# Designing a minibinder against an Amycolatopsis DUF1795 protein

The target is a DUF1795 domain-containing protein from Amycolatopsis.

Target sequence: MTLPVSIHFGLPDGWEPVPARDAAFAAVRSDTAGIMLTGGMWPSAVPLREVAAGSAADLRETAAEVTVLSGDEIGGDGFVQELRFTAGGETFVRSEVYLAMGEGAGQRAVVRAVLTCTRAEFDALAGDFREFVGSLGPDD

Starting minibinder: MTRYRAPPRADDGDDDDEDRIADGVESFLRFGDRAAFRRAKRITRRRFGLSDDDDDDDVFYLMRRIAER

This is the structural model for those sequences.
């Protein structure tokens, strides 16, 4: 079974690509704000909201005061989750978008886009993240 | 807007500094670990002969050059 599909996307001005090892792509806006793309194969029977809940659970292992602020289905094959958490005495907001992009043999490819930034930065950066997510698409 | 493609870039050989930089960045992005990000910046500065007085913009530029290889 093929791992995450090949995808294309745009990066808004002001974000700088940075080295990544496990993530497919990463970029930063500043010392406190960054985005990344990850992906994986999941059983098709696992709802995207459960994939997202696993992300929150993983974060709770290392971060304090993790709060799920919202979670919503999008487009039938997507899920968006917003979190707040504390790390190193600083409060961050995370927006995560999960997109199903192909299916076969009881598995589906899920692409995950993540914004991590301080609470104070979120209103200023959310538009950039929406543009980033809106530019994602599978390569033909 | 700059256009990109994924899948992940091929690893560029056995460069331990690049792996450590990527690990620090990803730890920040996954868990909010600012200390890990500062370590990635220090490794970048050391690798390219920058001092602590050099602007962070220069460090981000060098990180980008590593990422785009």
């Amino acid at each position: 079974m093929t791992l995450p599909v090949s995808i294309h996307f745009g990066l808004p001005d002001g974000w700088e690509p940075v080295p990544a090892r496990d993530a497919a792509f990463a970029a930063v806006r500043s010392d406190t704000a960054g985005i990344m793309l990850t992906g994986g194969m999941w059983p098709s029977a696992v709802p995207l909201r459960e994939v997202a809940a696993g992300s929150a659970a993983d974060l709770r292992e290392t971060a304090a005061e993790v709060t799920v602020l919202s979670g919503d289905e999008i487009g039938g094959d997507g899920f968006v989750q917003e979190l707040r958490f504390t790390a190193g005495g600083e409060t961050f907001v995370r927006s995560e978008v999960y997109l199903a992009m192909g299916e076969g043999a009881g598995q589906r490819a899920v692409v995950r886009a993540v914004l991590t930034c301080t609470r104070a930065e979120f209103d200023a950066l959310a538009g950039d993240f929406r543009e980033f997510v809106g530019s994602l698409g599978p390569d033909d | 807007m700059t256009r990109y493609r994924a899948p992940p870039r091929a690893d560029d050989g056995d460069d331990d500094d690049e792996d450590r930089i990527a690990d620090g960045v990803e730890s920040f992005l996954r868990f909010g670990d600012r200390a890990a990000f500062r370590r990635a910046k220090r490794i970048t500065r050391r690798r390219f002969g920058l001092s602590d007085d050099d602007d962070d913009d220069d460090v981000f530029y060098l990180m980008r050059r590593i990422a785009e290889r």

Every structure and binding outcome here comes from computation, and none has been measured.

## Design 1

In the binder's first helix, I21 rests against target P19, V25 against V18, and F28 against T32, A33 and F92. How does predicted affinity change with I21F, V25T and F28M?

It falls sharply, and the starting design remains the current lead. The binder can no longer be placed reliably, so its new contacts are unknown. Reshaping these nonpolar side chains together may spoil the helix's fit, but no single replacement can be blamed.

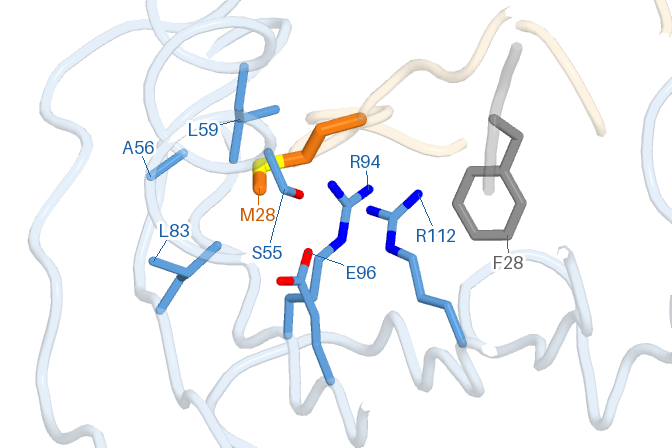
F28M, overlaid on the starting pose, with target L59, R94 and E96; old side chains are gray, new ones orange and target residues blue. In every panel, a dashed line is a polar contact in that particular model; some don't hold up in repeat predictions, and the text doesn't count them.

## Design 2

Binder R3 grazes target F9, G10 and S135, while F31 meets T62. Binder L29, in the first helix, lies against target G34 and M36, and its backbone hydrogen-bonds to R94 and T116. Would R3V, L29D and F31Y be expected to mature affinity?

No, they erode predicted affinity severely and are dropped. The modelled placement is again uncertain. L29D is a plausible culprit, since pressing a carboxylate against a nonpolar surface costs it its water.

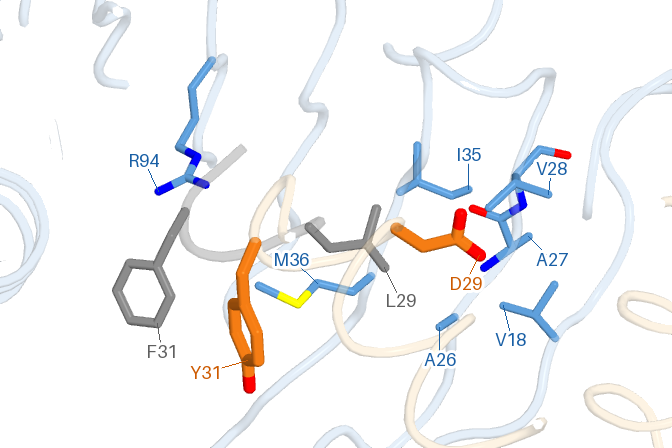
L29D and F31Y, overlaid on the starting pose, with target V18, V28, M36 and R94.

## Design 3

Binder D23 forms a salt bridge with target R21, and L29 covers G34 and M36. In the third helix, binder R64 pairs with target E16 and leans on P17. Is the target predicted to be bound less tightly after D23N, L29G and R64Y?

Yes, far less tightly, so the current lead stands. No dependable pose emerges. The replacements remove the charges behind both salt bridges, and glycine both strips away a nonpolar side chain and tends to loosen a helix. Any of these could contribute.

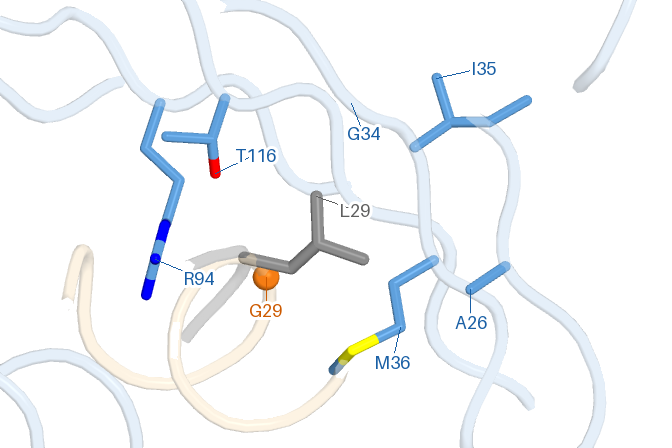
L29G with target G34, M36, R94 and T116.

## Design 4

Binder M1, at the tip of the N-terminal loop, touches target G10, L11 and E131. L62, in the third helix, has no lasting contact. What happens to predicted affinity with M1P and L62K?

It rises, and both replacements enter the current lead. P1 only brushes target L11, D13 and E131, and K62 stays off the interface. Elsewhere, binder R34 gains a salt bridge to target D31, F60 meets D31, and M63 reaches P19. The benefit may be indirect, as the replaced residues' own contacts do not explain it.

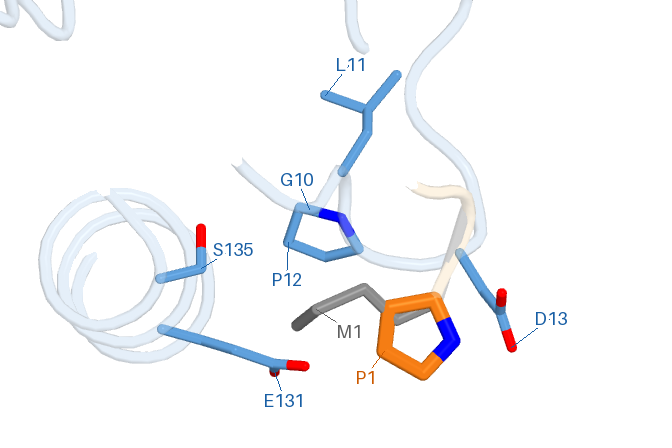
M1P with target L11, D13 and E131.

## Design 5

Binder D23 pairs with target R21. R30, ending the first helix, lies against target M36 and hydrogen-bonds through its backbone to R94. F37, in the second helix, touches target D31. Would D23A, R30F and F37L count as affinity-maturing in the prediction?

No, they erode predicted affinity and are set aside. F30 keeps the old contacts and adds target T38, and L37 still meets D31. However, A23 scarcely reaches target R21, and binder D19 also loses its salt bridge there. Leaving R21 without either acid may matter, though the other replacements could equally be responsible.

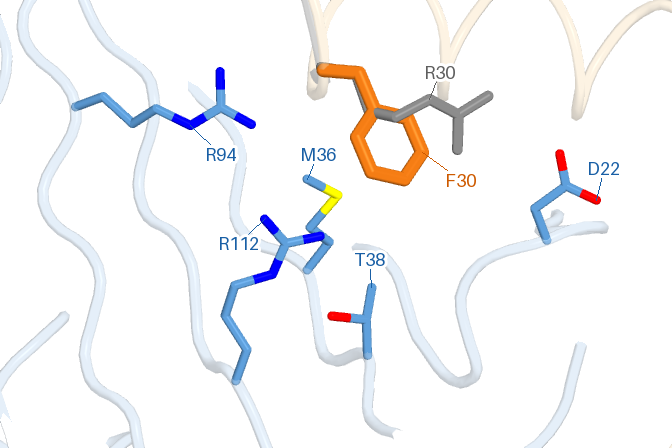
R30F with target M36, T38 and R94.

## Design 6

Neither binder D54, in a loop, nor Y61, in the third helix, touches the target consistently. Will the modelled binding be looser after D54A and Y61K?

No, it is tighter, and both are carried into the current lead. A54 remains out of contact, K61 just reaches target E16, and binder M63 loses P19. Both replacements make the binder less negative, which may suit the acidic E16 nearby, but the contacts offer little explanation.

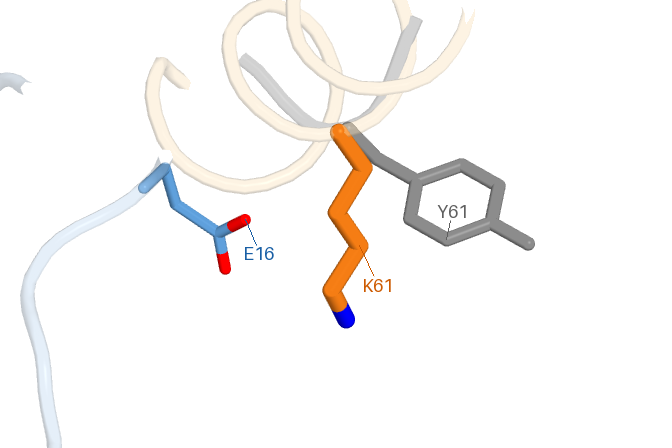
Y61K with target E16.

## Design 7

Binder D19, in the first helix, lies against target R21. F31, in the loop after that helix, touches target T62. What change in predicted affinity results from D19G and F31Y?

It holds about steady, and the current lead is retained. G19 hydrogen-bonds to target R21 through its backbone, Y31 still meets T62, and binder M63 regains P19. Tyrosine appears tolerable here, which shifts suspicion in design 2 toward L29D or R3V.

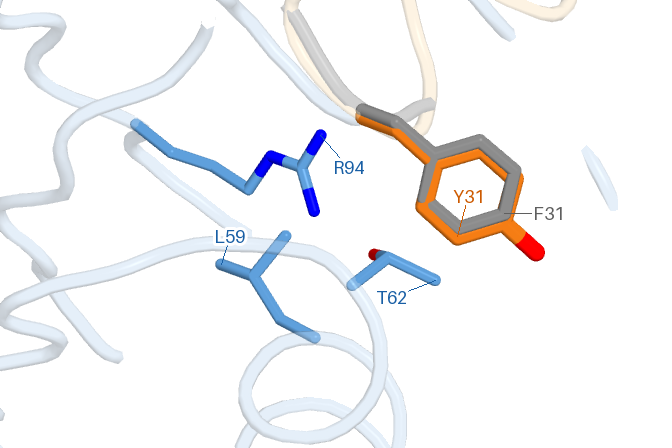
F31Y with target L59, T62 and R94.

## Design 8

Binder D19 touches target R21, and R30 touches M36 while sitting near the like-charged R112. In the third helix, binder F60 covers target E16, V28 and S30. Are D19N, R30I and F60Y predicted to mature affinity?

No, predicted affinity declines, and none is kept. N19 and I30 preserve the old contacts, and Y60 adds hydrogen bonds to target D31, although binder R34 no longer lies as closely against D31. The new hydroxyl may compete with R34. Alternatively, R30 may be worth keeping, since design 5 also replaced it with a nonpolar residue and fell behind.

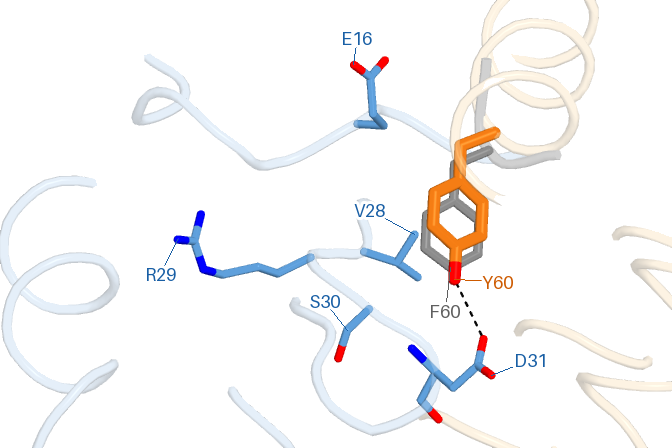
F60Y with target E16, V28, S30 and D31.

## Design 9

Binder Y4 makes a backbone hydrogen bond with target F9 and nestles among F9, L11, P17 and F25. In the second helix, binder R34 forms salt bridges with target D31 and E90, bonds to the D31 backbone and touches T32 and F92. Is a looser hold predicted after Y4R and R34K?

No, it is about equally tight, and the current lead stays. R4 has no lasting contact, while K34 gives up target D31 but keeps T32, F92 and the E90 salt bridge. This suggests that Y4 contributes less than its contacts imply, and that lysine supplies much of what position 34 needs.

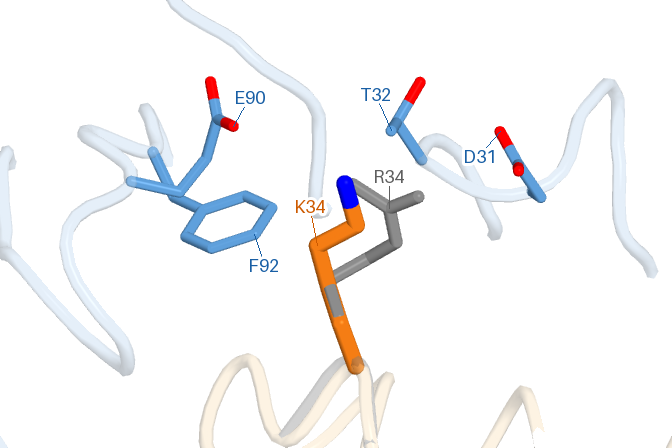
R34K with target D31, T32, E90 and F92.

## Design 10

Binder R5 forms a salt bridge with target D139, and A22, in the first helix, sits against the target loop at P19, A20 and R21. How does predicted affinity respond to R5N and A22K?

It hardly moves, so neither is adopted. N5 only skims target I7 and D139, and K22 touches the same loop residues as alanine. Small gains and losses occur elsewhere. The D139 salt bridge seems dispensable, and position 22 apparently has room for a long side chain.

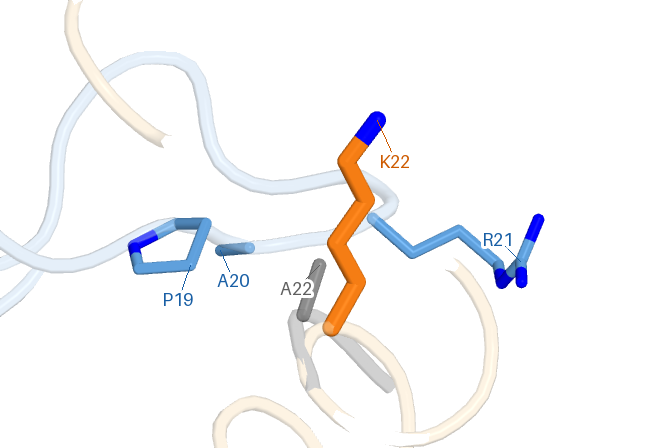
A22K with target P19, A20 and R21.

## Design 11

Binder F31 touches target T62, R34 bridges D31 and E90 beside T32 and F92, and F37 rests on V28 and D31. Would F31N, R34Y and F37L be expected to mature affinity?

No, they erode predicted affinity heavily and are discarded. N31 hydrogen-bonds to target T62 and Y34 to D31, but Y34 has no salt bridges and loses T32 and F92. L37 no longer reaches V28. Since lysine was tolerated at 34, losing the positive charge is a reasonable suspect, although F37L also appeared in the weaker design 5.

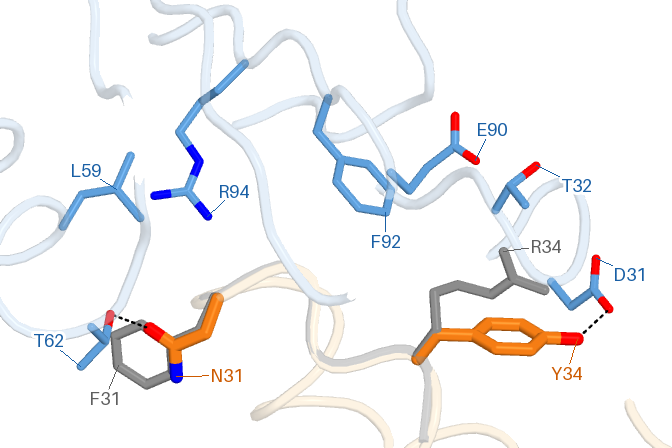
R34Y and F31N with target D31, T62, E90 and F92.

## Design 12

In the third helix, binder F60 spans target E16, V28 and S30, and M63 lies against V18. Will the target be held less tightly in the model after F60M and M63K?

Yes, much less tightly, and the current lead is unchanged. M60 makes only glancing contact with target E16, and K63 trades V18 for a salt bridge to E16. Binder R64 loses target P17, and R34 loses its D31 salt bridge. The new charge pair probably cannot repay the loss of nonpolar contact with V18 and V28.

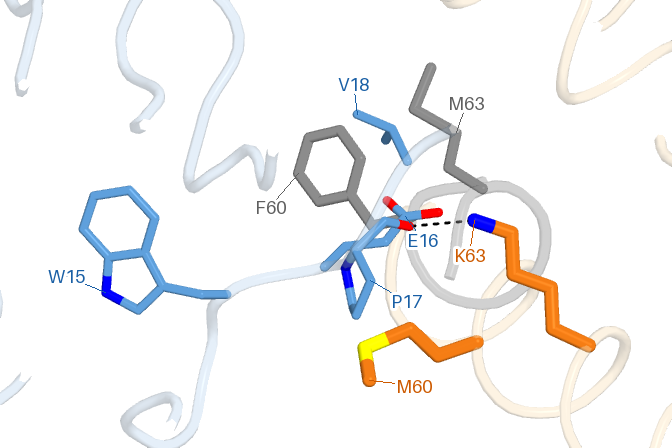
F60M and M63K with target E16, P17 and V18, the earlier binder overlaid on the new pose.

## Design 13

Binder P8, in the N-terminal loop, has no regular partner. D19 touches target R21, and L29 covers G34 and M36. What do P8L, D19W and L29I do to predicted affinity?

It stays roughly level, and they are not carried forward. L8 brushes target T2, and W19 lies against R21. I29 keeps leucine's contacts, including the backbone bonds to target R94 and T116, and adds I35. Set beside the designs with aspartate and glycine, this suggests that position 29 needs a sizeable aliphatic side chain.

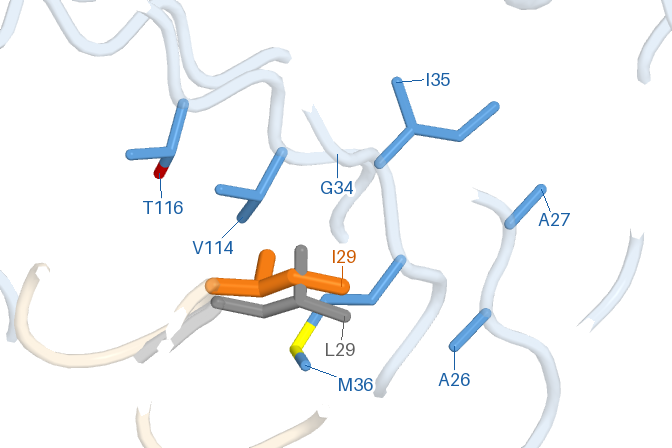
L29I with target G34, I35, M36 and T116.

## Design 14

Binder P7, also in the N-terminal loop, makes no consistent contact, while D23 forms its salt bridge with target R21. Would P7K and D23A mature affinity in the prediction?

No, predicted affinity stays about flat, and the current lead holds. K7 grazes target S6, and A23 leaves the interface. This salt bridge therefore seems expendable, so D23A alone is unlikely to explain design 5.

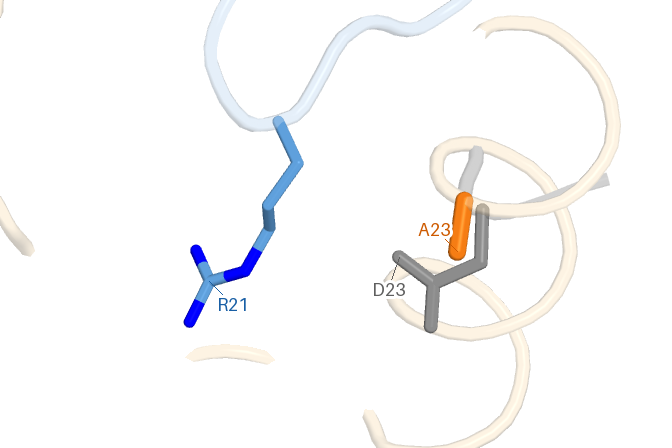
D23A with target R21.

## Design 15

Binder T2 makes a backbone hydrogen bond with target L11, P8 has no regular partner, and R64 pairs with E16 while touching P17. Is the target expected to be bound less tightly after T2L, P8F and R64Y?

Yes, far less tightly, so all are dropped. Neither L2 nor F8 holds a contact. Y64 lies against target P17 and V18 without a salt bridge, while binder M63 loses V18 and I66 loses P19. Tyrosine may disturb the third helix's seating. Design 3 also carried R64Y and fell steeply, though neither design isolates it.

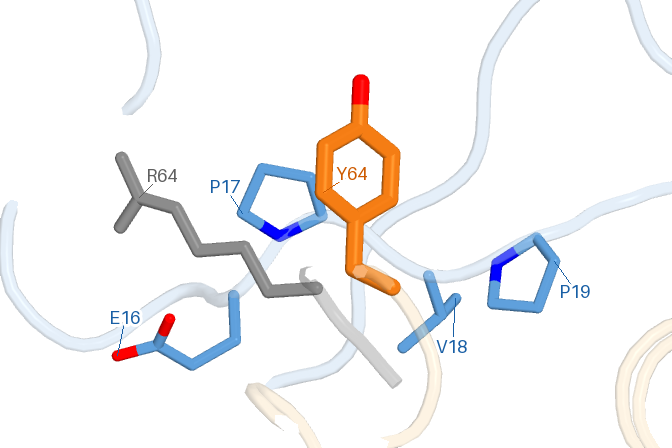
R64Y with target E16, P17, V18 and P19.

## Design 16

In the first helix, binder E26 hydrogen-bonds to the target backbone at R21, D22 and A23 and touches A20, but sits close to the negative D22 side chain. Binder F31 meets target T62, and R65, in the third helix, has no lasting contact. How does predicted affinity change with E26W, F31A and R65E?

It rises, and this becomes the current lead. W26 gives up the hydrogen bonds but spreads across the target's A20–A23 loop and onto M36 and T38. A31 lightly touches the area around target T62, and E65 stays clear. Binder A22 gains a backbone bond to target R21, V25 reaches P19, and R30 moves away from M36 and R112. Tryptophan plausibly helps by covering more surface and removing charge repulsion, but it is never tested alone.

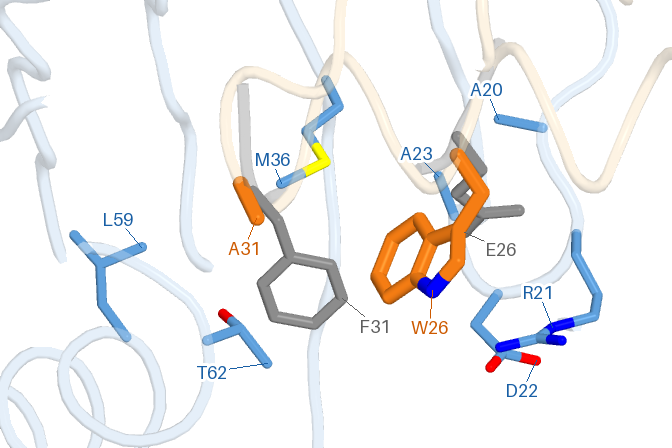
E26W and F31A with target A20, D22, M36 and T62.

## What the predictions favor

Design 16 is the best overall, with a confidently modelled interface and far stronger predicted binding than the start. It carries M1P, E26W, F31A, D54A, Y61K, L62K and R65E.

Final minibinder: PTRYRAPPRADDGDDDDEDRIADGVWSFLRAGDRAAFRRAKRITRRRFGLSDDADDDDVFKKMREIAER

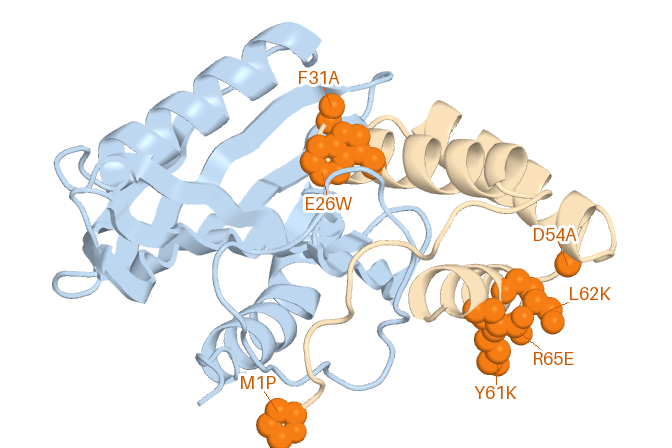
The final complex, with the target pale blue, the binder pale orange and side chains that differ from the start as orange spheres.

Because the replacements come in groups, each preference is an inference. The predictions favor a largely nonpolar face on the binder's first helix: V25 against target V18 and P19, F28 against A33 and F92, and leucine or isoleucine at 29 over G34 and M36. Tryptophan at 26 extends that face. In the third helix, they favor F60 over target V28 and M63 against V18.

Around this core, the models prefer positive side chains facing the target's acids: arginine or lysine at binder 34 for E90, and arginine at 64 for E16. Binder R30, which finally hydrogen-bonds to target T62, and F37, against V28, also seem worth keeping. The N-terminal loop and positions 19, 22, 23 and 31 appear more forgiving.

The predictions argue against aspartate or glycine at binder 29, tyrosine at 34 or 64, and giving up the third helix's nonpolar contacts for an extra salt bridge.